Substitutions in an antibody Fv directed at a yippee-like protein

The starting design was an antibody Fv modelled against Protein yippee-like from Brassicaceae, whose sequence here may cover only one domain.

Target: MGESKTLPKYFYLISKKFVGASGAAFMFSQAMNVVVGPKIGRKLLTGSYVVEDVMCSKCGEKLGWKYVETFNLKQRYKEGMFVIEKLKLTKKY

Starting design: VH: QVQLVESGGGVVQPGRSLRLSCAASGFPVRLLEMHWVRQAPGKGLEWVALIRRLRGKIYYSDSVKGRFTISRDNSKNTLYLQLKSLRPDDTAVYYCVGIEFYFGGIQEWHWGQGTLVTVSS VL: DIQMTQSPSSLSASIGDRVTITCRASRHIDDYLNWYQHKPGRAPKLLIYEATKLEAGVPSRFSGSGSGTDFTFTISSLQPEDFATYYCQQVKSERWAFGGGTKVDIK

Predicted structure:
């Protein structure tokens, strides 16, 4: 199954308590076989951030976002982390 | 445990340069937010500079901008502060400060014991 | 930049006294305020973070209150080991600022 090496993979689940556009979302410290979009300012539930949209490297489907910059110490741990929508985690084909 | 040890302080003449080091142990320096803070004799604490985790975005106080350079070497697990064009009012004990960040916004703050820089003729 | 005005600059008190120190920020900093104890020849010691939260291992006689622009640090019953200089610090912005310090002398 060579195709499994090209699908998005996520490592080191940090939290299941995030919310994205399609509902529940999970935070991971690493992601493979993804590409990121441009840095954009975004206001989320816990404050403002600079983020990059995260897409499947093969098909371009939007999966979630990556935190690039946080603006307070309480949120600093998020920098470099990937938030992936739960519905996108089970969608591999 | 994270430990921070500063070195490189000494007596130098005005206009000269000096490089301070802060050796980190027990945690990768790339994963710490690192700051320099100084205290001149008889004065309060003054923030000097910061380098962020990972990508390493850098900020300086106005008092040192253009003269000091903060940097890190991840292979040596060491933070640096290059001091150029030193003035007598740069005389201070220099502390490095590292912050660990954990899930949920938990923070652990680490201070070194400081290194003395004396700028005099 | 955010300026921190700390008062008093010094005080003298007896063992057992209640000591109160204040800091005012030039802009709203929510609860992004730390309090430190600093003794000569030692690194500053973090006592209070997020304005009101006691750092692990710090005695309960130390406390902090306030949010926004006005903050108070209290030692409920001064002990001999508490003579030191105390500093507030805003950490709302990347460009930190400290208060001018309060030297606490034991009578």

All structures and binding outcomes were predicted by computer, and none was measured. Numbering runs sequentially along each chain. Binder residues are marked VH or VL, and unmarked residues belong to the target.

The Fv sat over a short helix and its neighboring loops. VH F101, VH Q107, VH W109 and VL V91 surrounded L73, while VH F103 lay against I14, S15 and Y77. Salt bridges joined VH E33 to R76, VH R52 to E79, VH K57 to E69 and VL D31 to K74. Like charges also met, with VH R52 near R76, VH R55 near K39 and K66, and VL E94 near E69. This design was the first lead, and each round modified the current lead.

Round 1. The substitutions were VH R53->H / VH Y102->I. The arginine had hydrogen-bonded to the R76 backbone, and the tyrosine had grazed Y77. Predicted binding was essentially unchanged, and the starting design was kept. Histidine rested against R76 and E79, perhaps making up for the lost hydrogen bond, while isoleucine remained at the fringe of Y77.

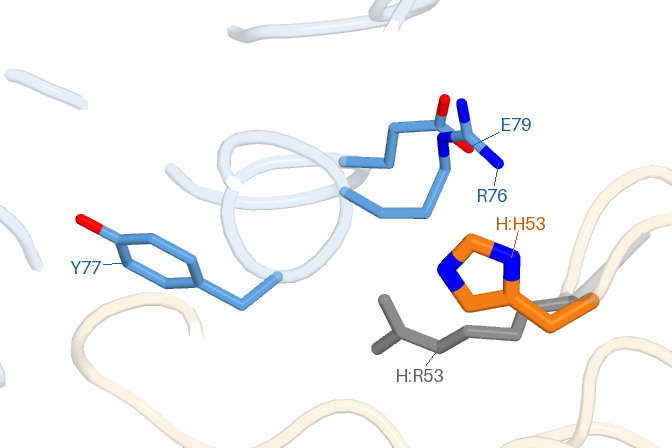
VH R53->H is shown near R76, Y77 and E79, with the old side chain gray, the new one orange and target residues blue. Throughout, dashed lines are the polar contacts of just the one model drawn; the text follows the consensus of the predictions, so the two can differ.

Round 2. VH R53->S / VH R55->K replaced the arginine bonded to the R76 backbone and the one near K39 and K66. The pair was predicted to weaken binding and was dropped. Serine only brushed E79, and lysine still placed a positive charge beside K39. A hydrogen bond had probably been given up with little relief of repulsion.

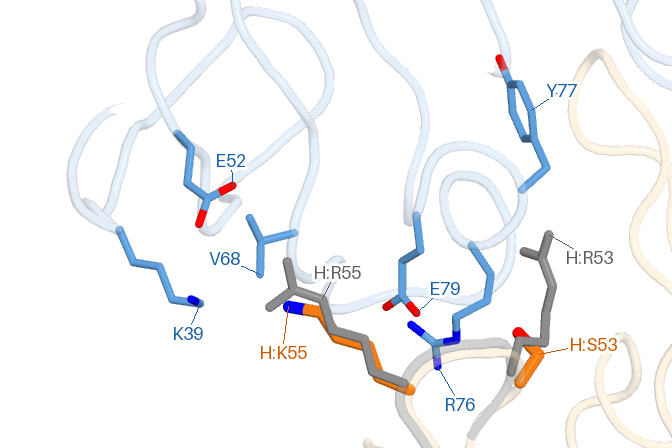
VH R53->S / VH R55->K appears with K39, V68, R76 and E79.

Round 3. In VH F101->Y / VH G105->M, the phenylalanine had lain against L73, R76 and Y77, and the glycine had skirted K74 and Y77. The calculation strongly disfavored the variant, which was discarded. No reliable binding geometry emerged. A hydroxyl may have suited the nonpolar contact poorly, but its effect could not be separated from that of the methionine.

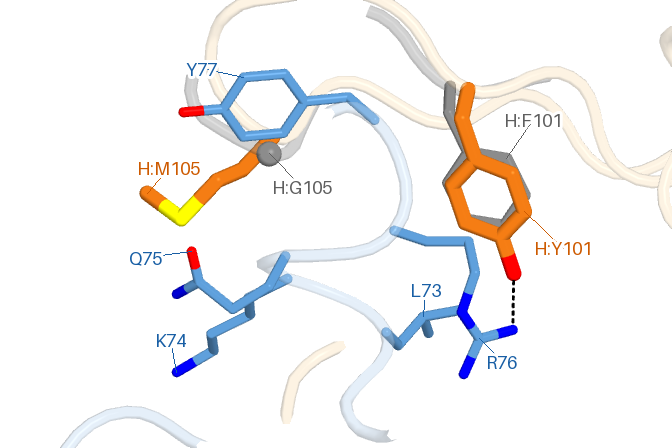
VH F101->Y / VH G105->M is drawn beside the target stretch from L73 to Y77.

Round 4. VH G105->S / VL D31->W altered the same glycine and the aspartate paired with K74. This design was predicted to bind far more weakly, and the current lead stood. The Fv could not be placed with confidence, so loss of the salt bridge and the bulk of tryptophan remained only plausible causes.

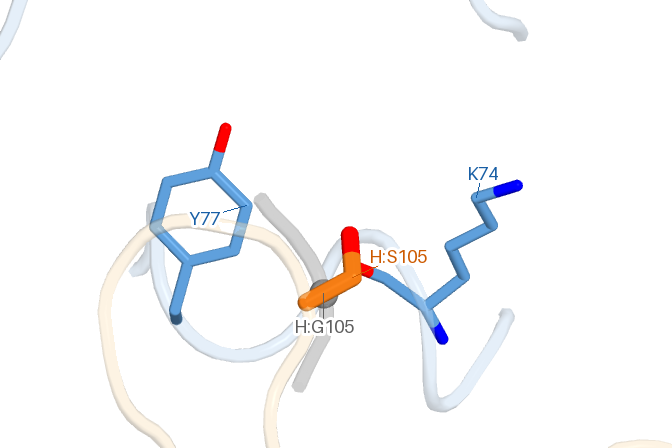
VH G105->S is shown with K74 and Y77.

Round 5. VH R53->Y / VH G105->L put an aromatic ring in place of the arginine at the R76 backbone, and a branched side chain on the glycine near K74 and Y77. A large loss of binding was predicted, and neither substitution was kept. The modelled complex was too uncertain to show whether either side chain had crowded the interface.

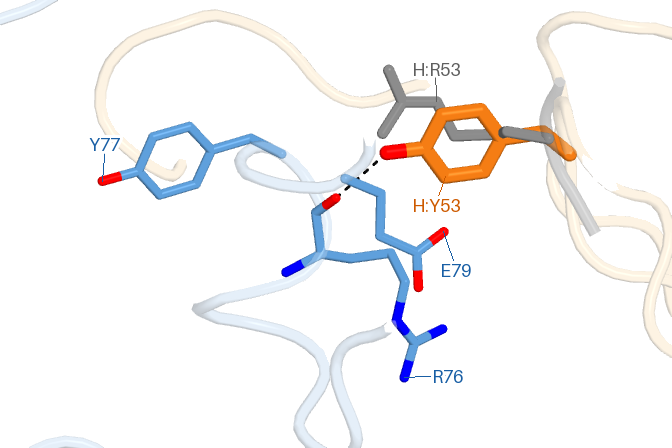
VH R53->Y appears alongside R76, Y77 and E79.

Round 6. VH R55->D / VL K92->V reversed the charge near K39 and K66 and replaced a lysine in marginal contact with F71. The pair was disfavored by the calculation and set aside. An acid might have been expected to suit the target's lysines, but no dependable structure was available to explain the result.

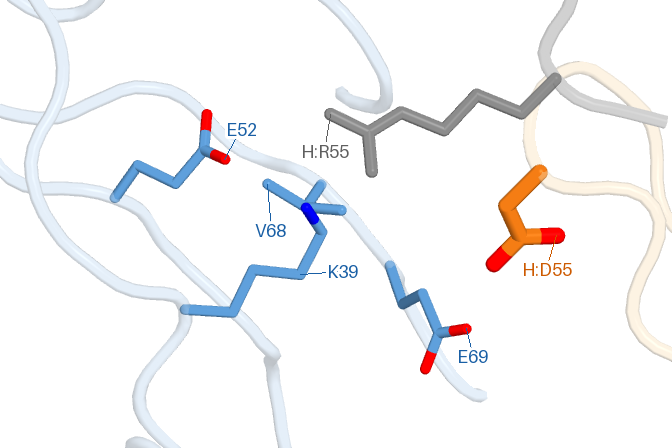
VH R55->D is drawn with K39, E52, V68 and E69.

Round 7. In VH K57->R / VH W109->L, the lysine had formed a salt bridge with E69, and the tryptophan had leaned on L73. The substitutions were predicted to weaken binding greatly and were abandoned. Their contacts could not be assigned reliably. Since arginine preserved the charge, loss of the broad tryptophan ring seemed the likelier cause, though neither was tested alone.

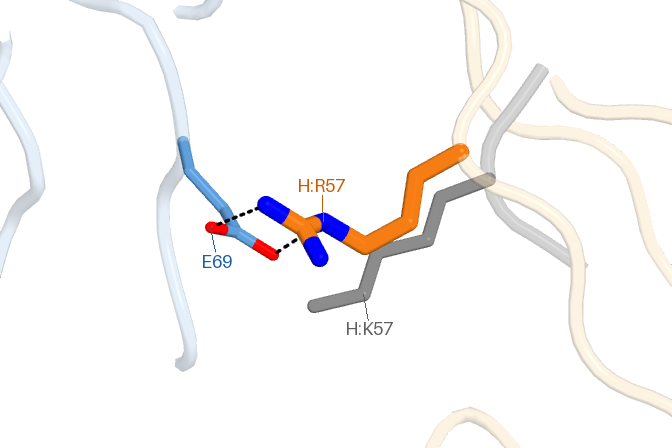
VH K57->R is shown with E69.

Round 8. VH R55->I / VH Q107->M placed nonpolar side chains where arginine had faced K39 and K66 and glutamine had touched L73. The variant was predicted to bind more tightly and became the current lead. Isoleucine settled against E69, methionine lay on L73, and VH R52 gained a salt bridge with E69. Reduced repulsion and a more hydrophobic partner for the leucine could each have contributed.

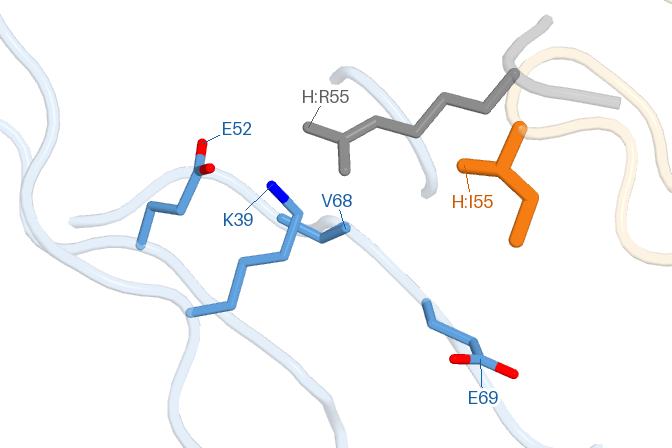
VH R55->I appears among K39, E52, V68 and E69.

Round 9. VH F101->Q / VL Y32->I replaced two aromatic residues. The phenylalanine had covered L73, R76 and Y77, while the tyrosine had rested on N72 and K74 and hydrogen-bonded to N72. Predicted binding fell sharply, and the pair was rejected. No trustworthy arrangement of the complex was found, but loss of either ring's contacts may have been responsible.

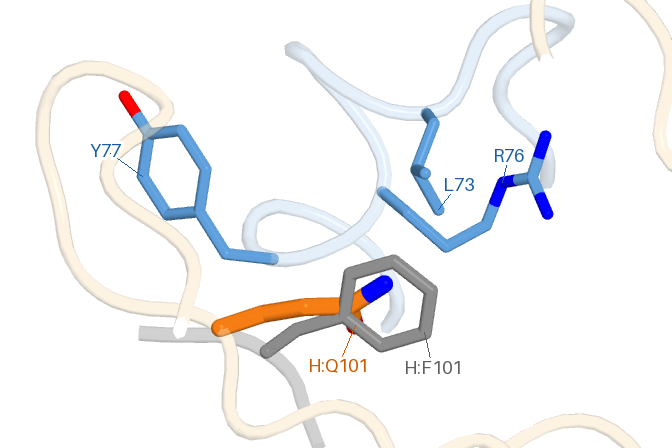
VH F101->Q is drawn beside L73, R76 and Y77.

Round 10. The single substitution VH E33->D shortened the acid paired with R76. It was favored by the calculation and carried forward. Aspartate kept the salt bridge, and VH R53 gained one with E79. The shorter side chain may have let the neighboring loop sit more favorably against the target.

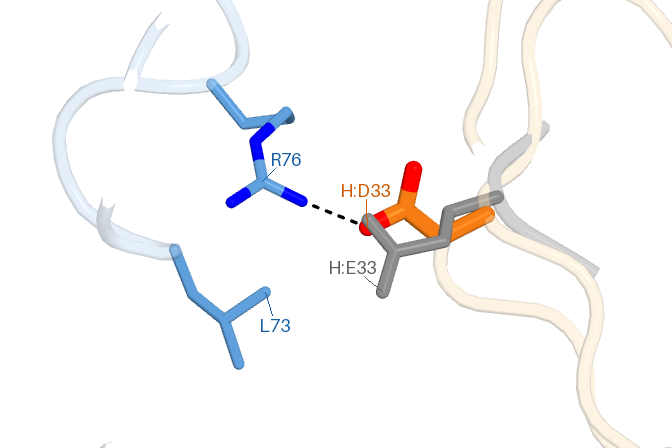
VH E33->D is shown with L73 and R76.

Round 11. VH E108->K / VL E94->D changed two glutamates. The first had no persistent target contact, and the second had by now formed a salt bridge with R76. The pair was predicted to strengthen binding, and both entered the current lead. Aspartate retained the bridge and lysine found no lasting partner, so the contacts did not explain the gain.

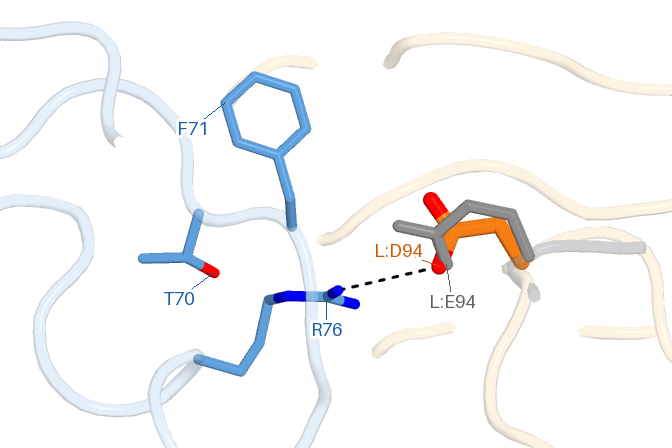
VL E94->D appears with T70, F71 and R76.

Round 12. VH G105->E put an acid on the glycine that had skirted K74 and Y77. The calculation showed no clear preference, and glycine was retained. Glutamate lay against K74 and hydrogen-bonded to Q75, gains possibly offset by the cost of shedding water. The position could evidently accept a side chain, so loss of glycine alone was unlikely to explain rounds 3 to 5.

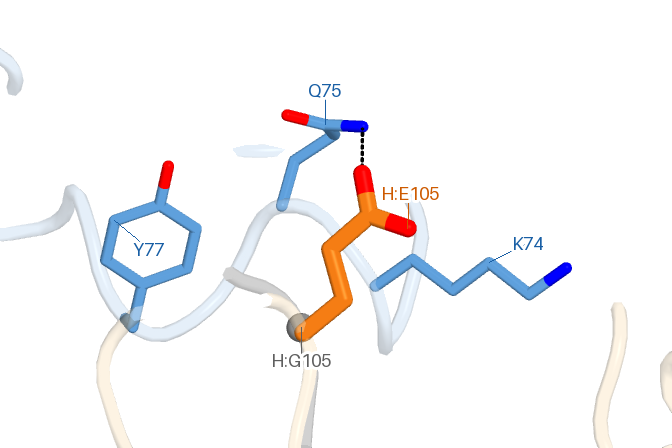
VH G105->E is drawn near K74, Q75 and Y77.

Round 13. In VL Y32->R / VL V91->S, the tyrosine had engaged N72 and K74, and the valine had touched L73. The design was predicted to bind more weakly and was not kept. Arginine preserved the hydrogen bond to N72 but brought positive charge near K74, and serine scarcely reached L73. VH I99 and VH W109 lost contact with L73, and VH R53 lost its bridge to E79. Together these changes probably outweighed a new salt bridge between VL E50 and K74.

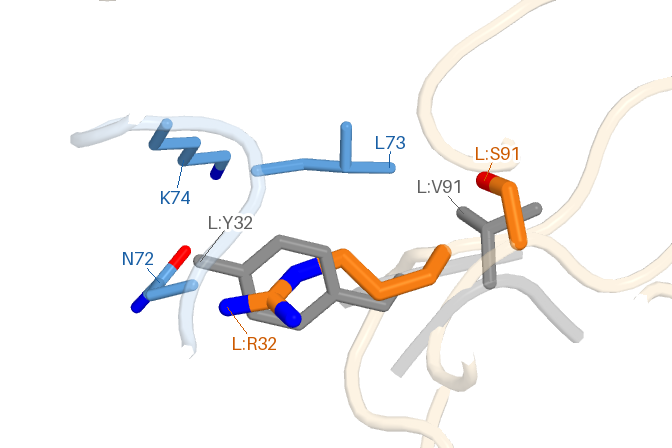
VL Y32->R / VL V91->S is shown with N72, L73 and K74.

Round 14. VH R53->K / VH F103->Y altered the arginine engaging R76 and E79 and the ring lying on I14, S15 and Y77. Predicted affinity stayed about level, leaving the current lead in place. Lysine kept contact with R76 and hydrogen-bonded to the R76 and E79 backbones, but lacked the salt bridge. Tyrosine kept the ring contacts and added a hydrogen bond to S15. Both may have been tolerated, or their effects may have cancelled.

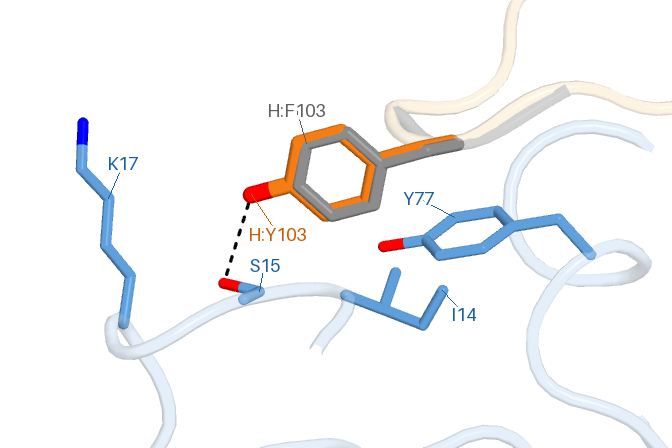
VH F103->Y appears beside I14, S15, K17 and Y77.

Round 15. VH Y59->R replaced a tyrosine that had lightly touched E69. It was neither favored nor disfavored by the calculation and was not adopted. Despite its complementary charge, arginine made no stable target contact, suggesting a peripheral position.

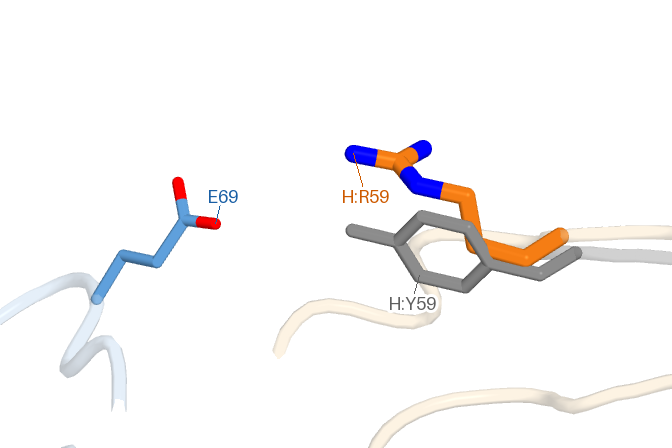
VH Y59->R is drawn with E69.

Round 16. VH R53->I removed the arginine that lay against R76, bonded to its backbone and paired with E79. The substitution was predicted to weaken binding, and arginine stayed. Isoleucine touched both residues without either polar interaction, and VH I55 lost a contact with V68. Nonpolar packing alone was apparently insufficient here.

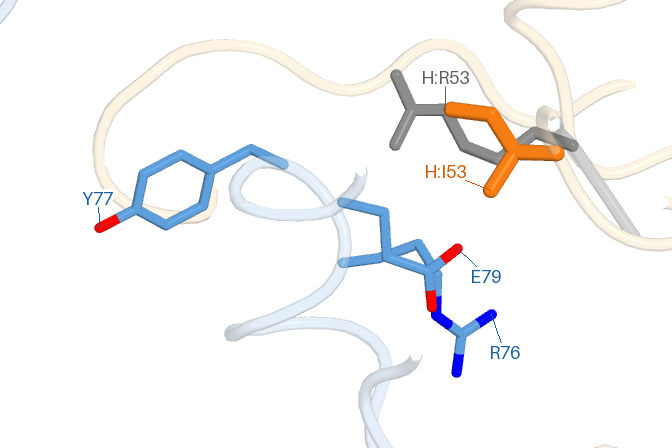
VH R53->I is shown near R76, Y77 and E79.

The best design was the lead from round 11, carrying VH E33->D / VH R55->I / VH Q107->M / VH E108->K / VL E94->D. It was predicted to bind far more tightly than the starting design, and its interface was modelled with confidence.

Final design: VH: QVQLVESGGGVVQPGRSLRLSCAASGFPVRLLDMHWVRQAPGKGLEWVALIRRLIGKIYYSDSVKGRFTISRDNSKNTLYLQLKSLRPDDTAVYYCVGIEFYFGGIMKWHWGQGTLVTVSS VL: DIQMTQSPSSLSASIGDRVTITCRASRHIDDYLNWYQHKPGRAPKLLIYEATKLEAGVPSRFSGSGSGTDFTFTISSLQPEDFATYYCQQVKSDRWAFGGGTKVDIK

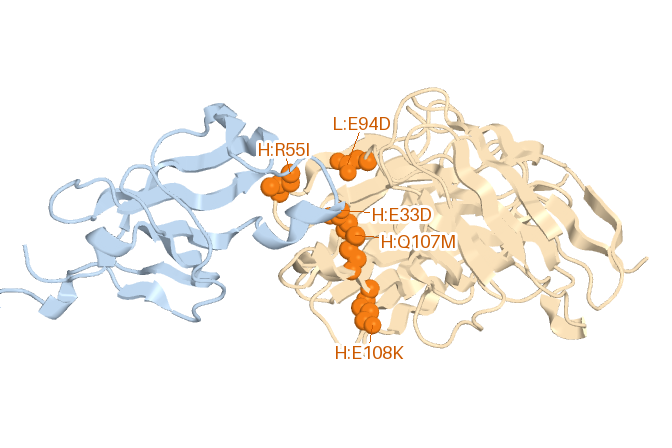
The whole final complex is shown with the target pale blue, the binder pale orange and the side chains that differ from the start as orange spheres.

The predictions favored a hydrophobic enclosure for L73, built from VH I99, VH F101, VH M107, VH W109 and VL V91. Aromatic rings flanked it, with VH F103 over I14, S15 and Y77, and VL Y32 over N72 and K74. Around this core they favored complementary charges: the short acids VH D33 and VL D94 for R76, VL D31 for K74, and the basic VH R52, VH R53 and VH K57 for the patch formed by E69 and E79. VH position 53 appeared to need a polar side chain with some reach, since designs with histidine or lysine held level, although one with tyrosine did not. At VH position 55, near the target's lysines, the favored design carried a neutral isoleucine.

The calculation disfavored isoleucine at VH position 53, as well as designs that made the residues around L73 smaller or more polar, removed the ring of VL Y32, or replaced the acid facing K74. Apart from the first, these cautions came from paired substitutions and applied less certainly to any single position.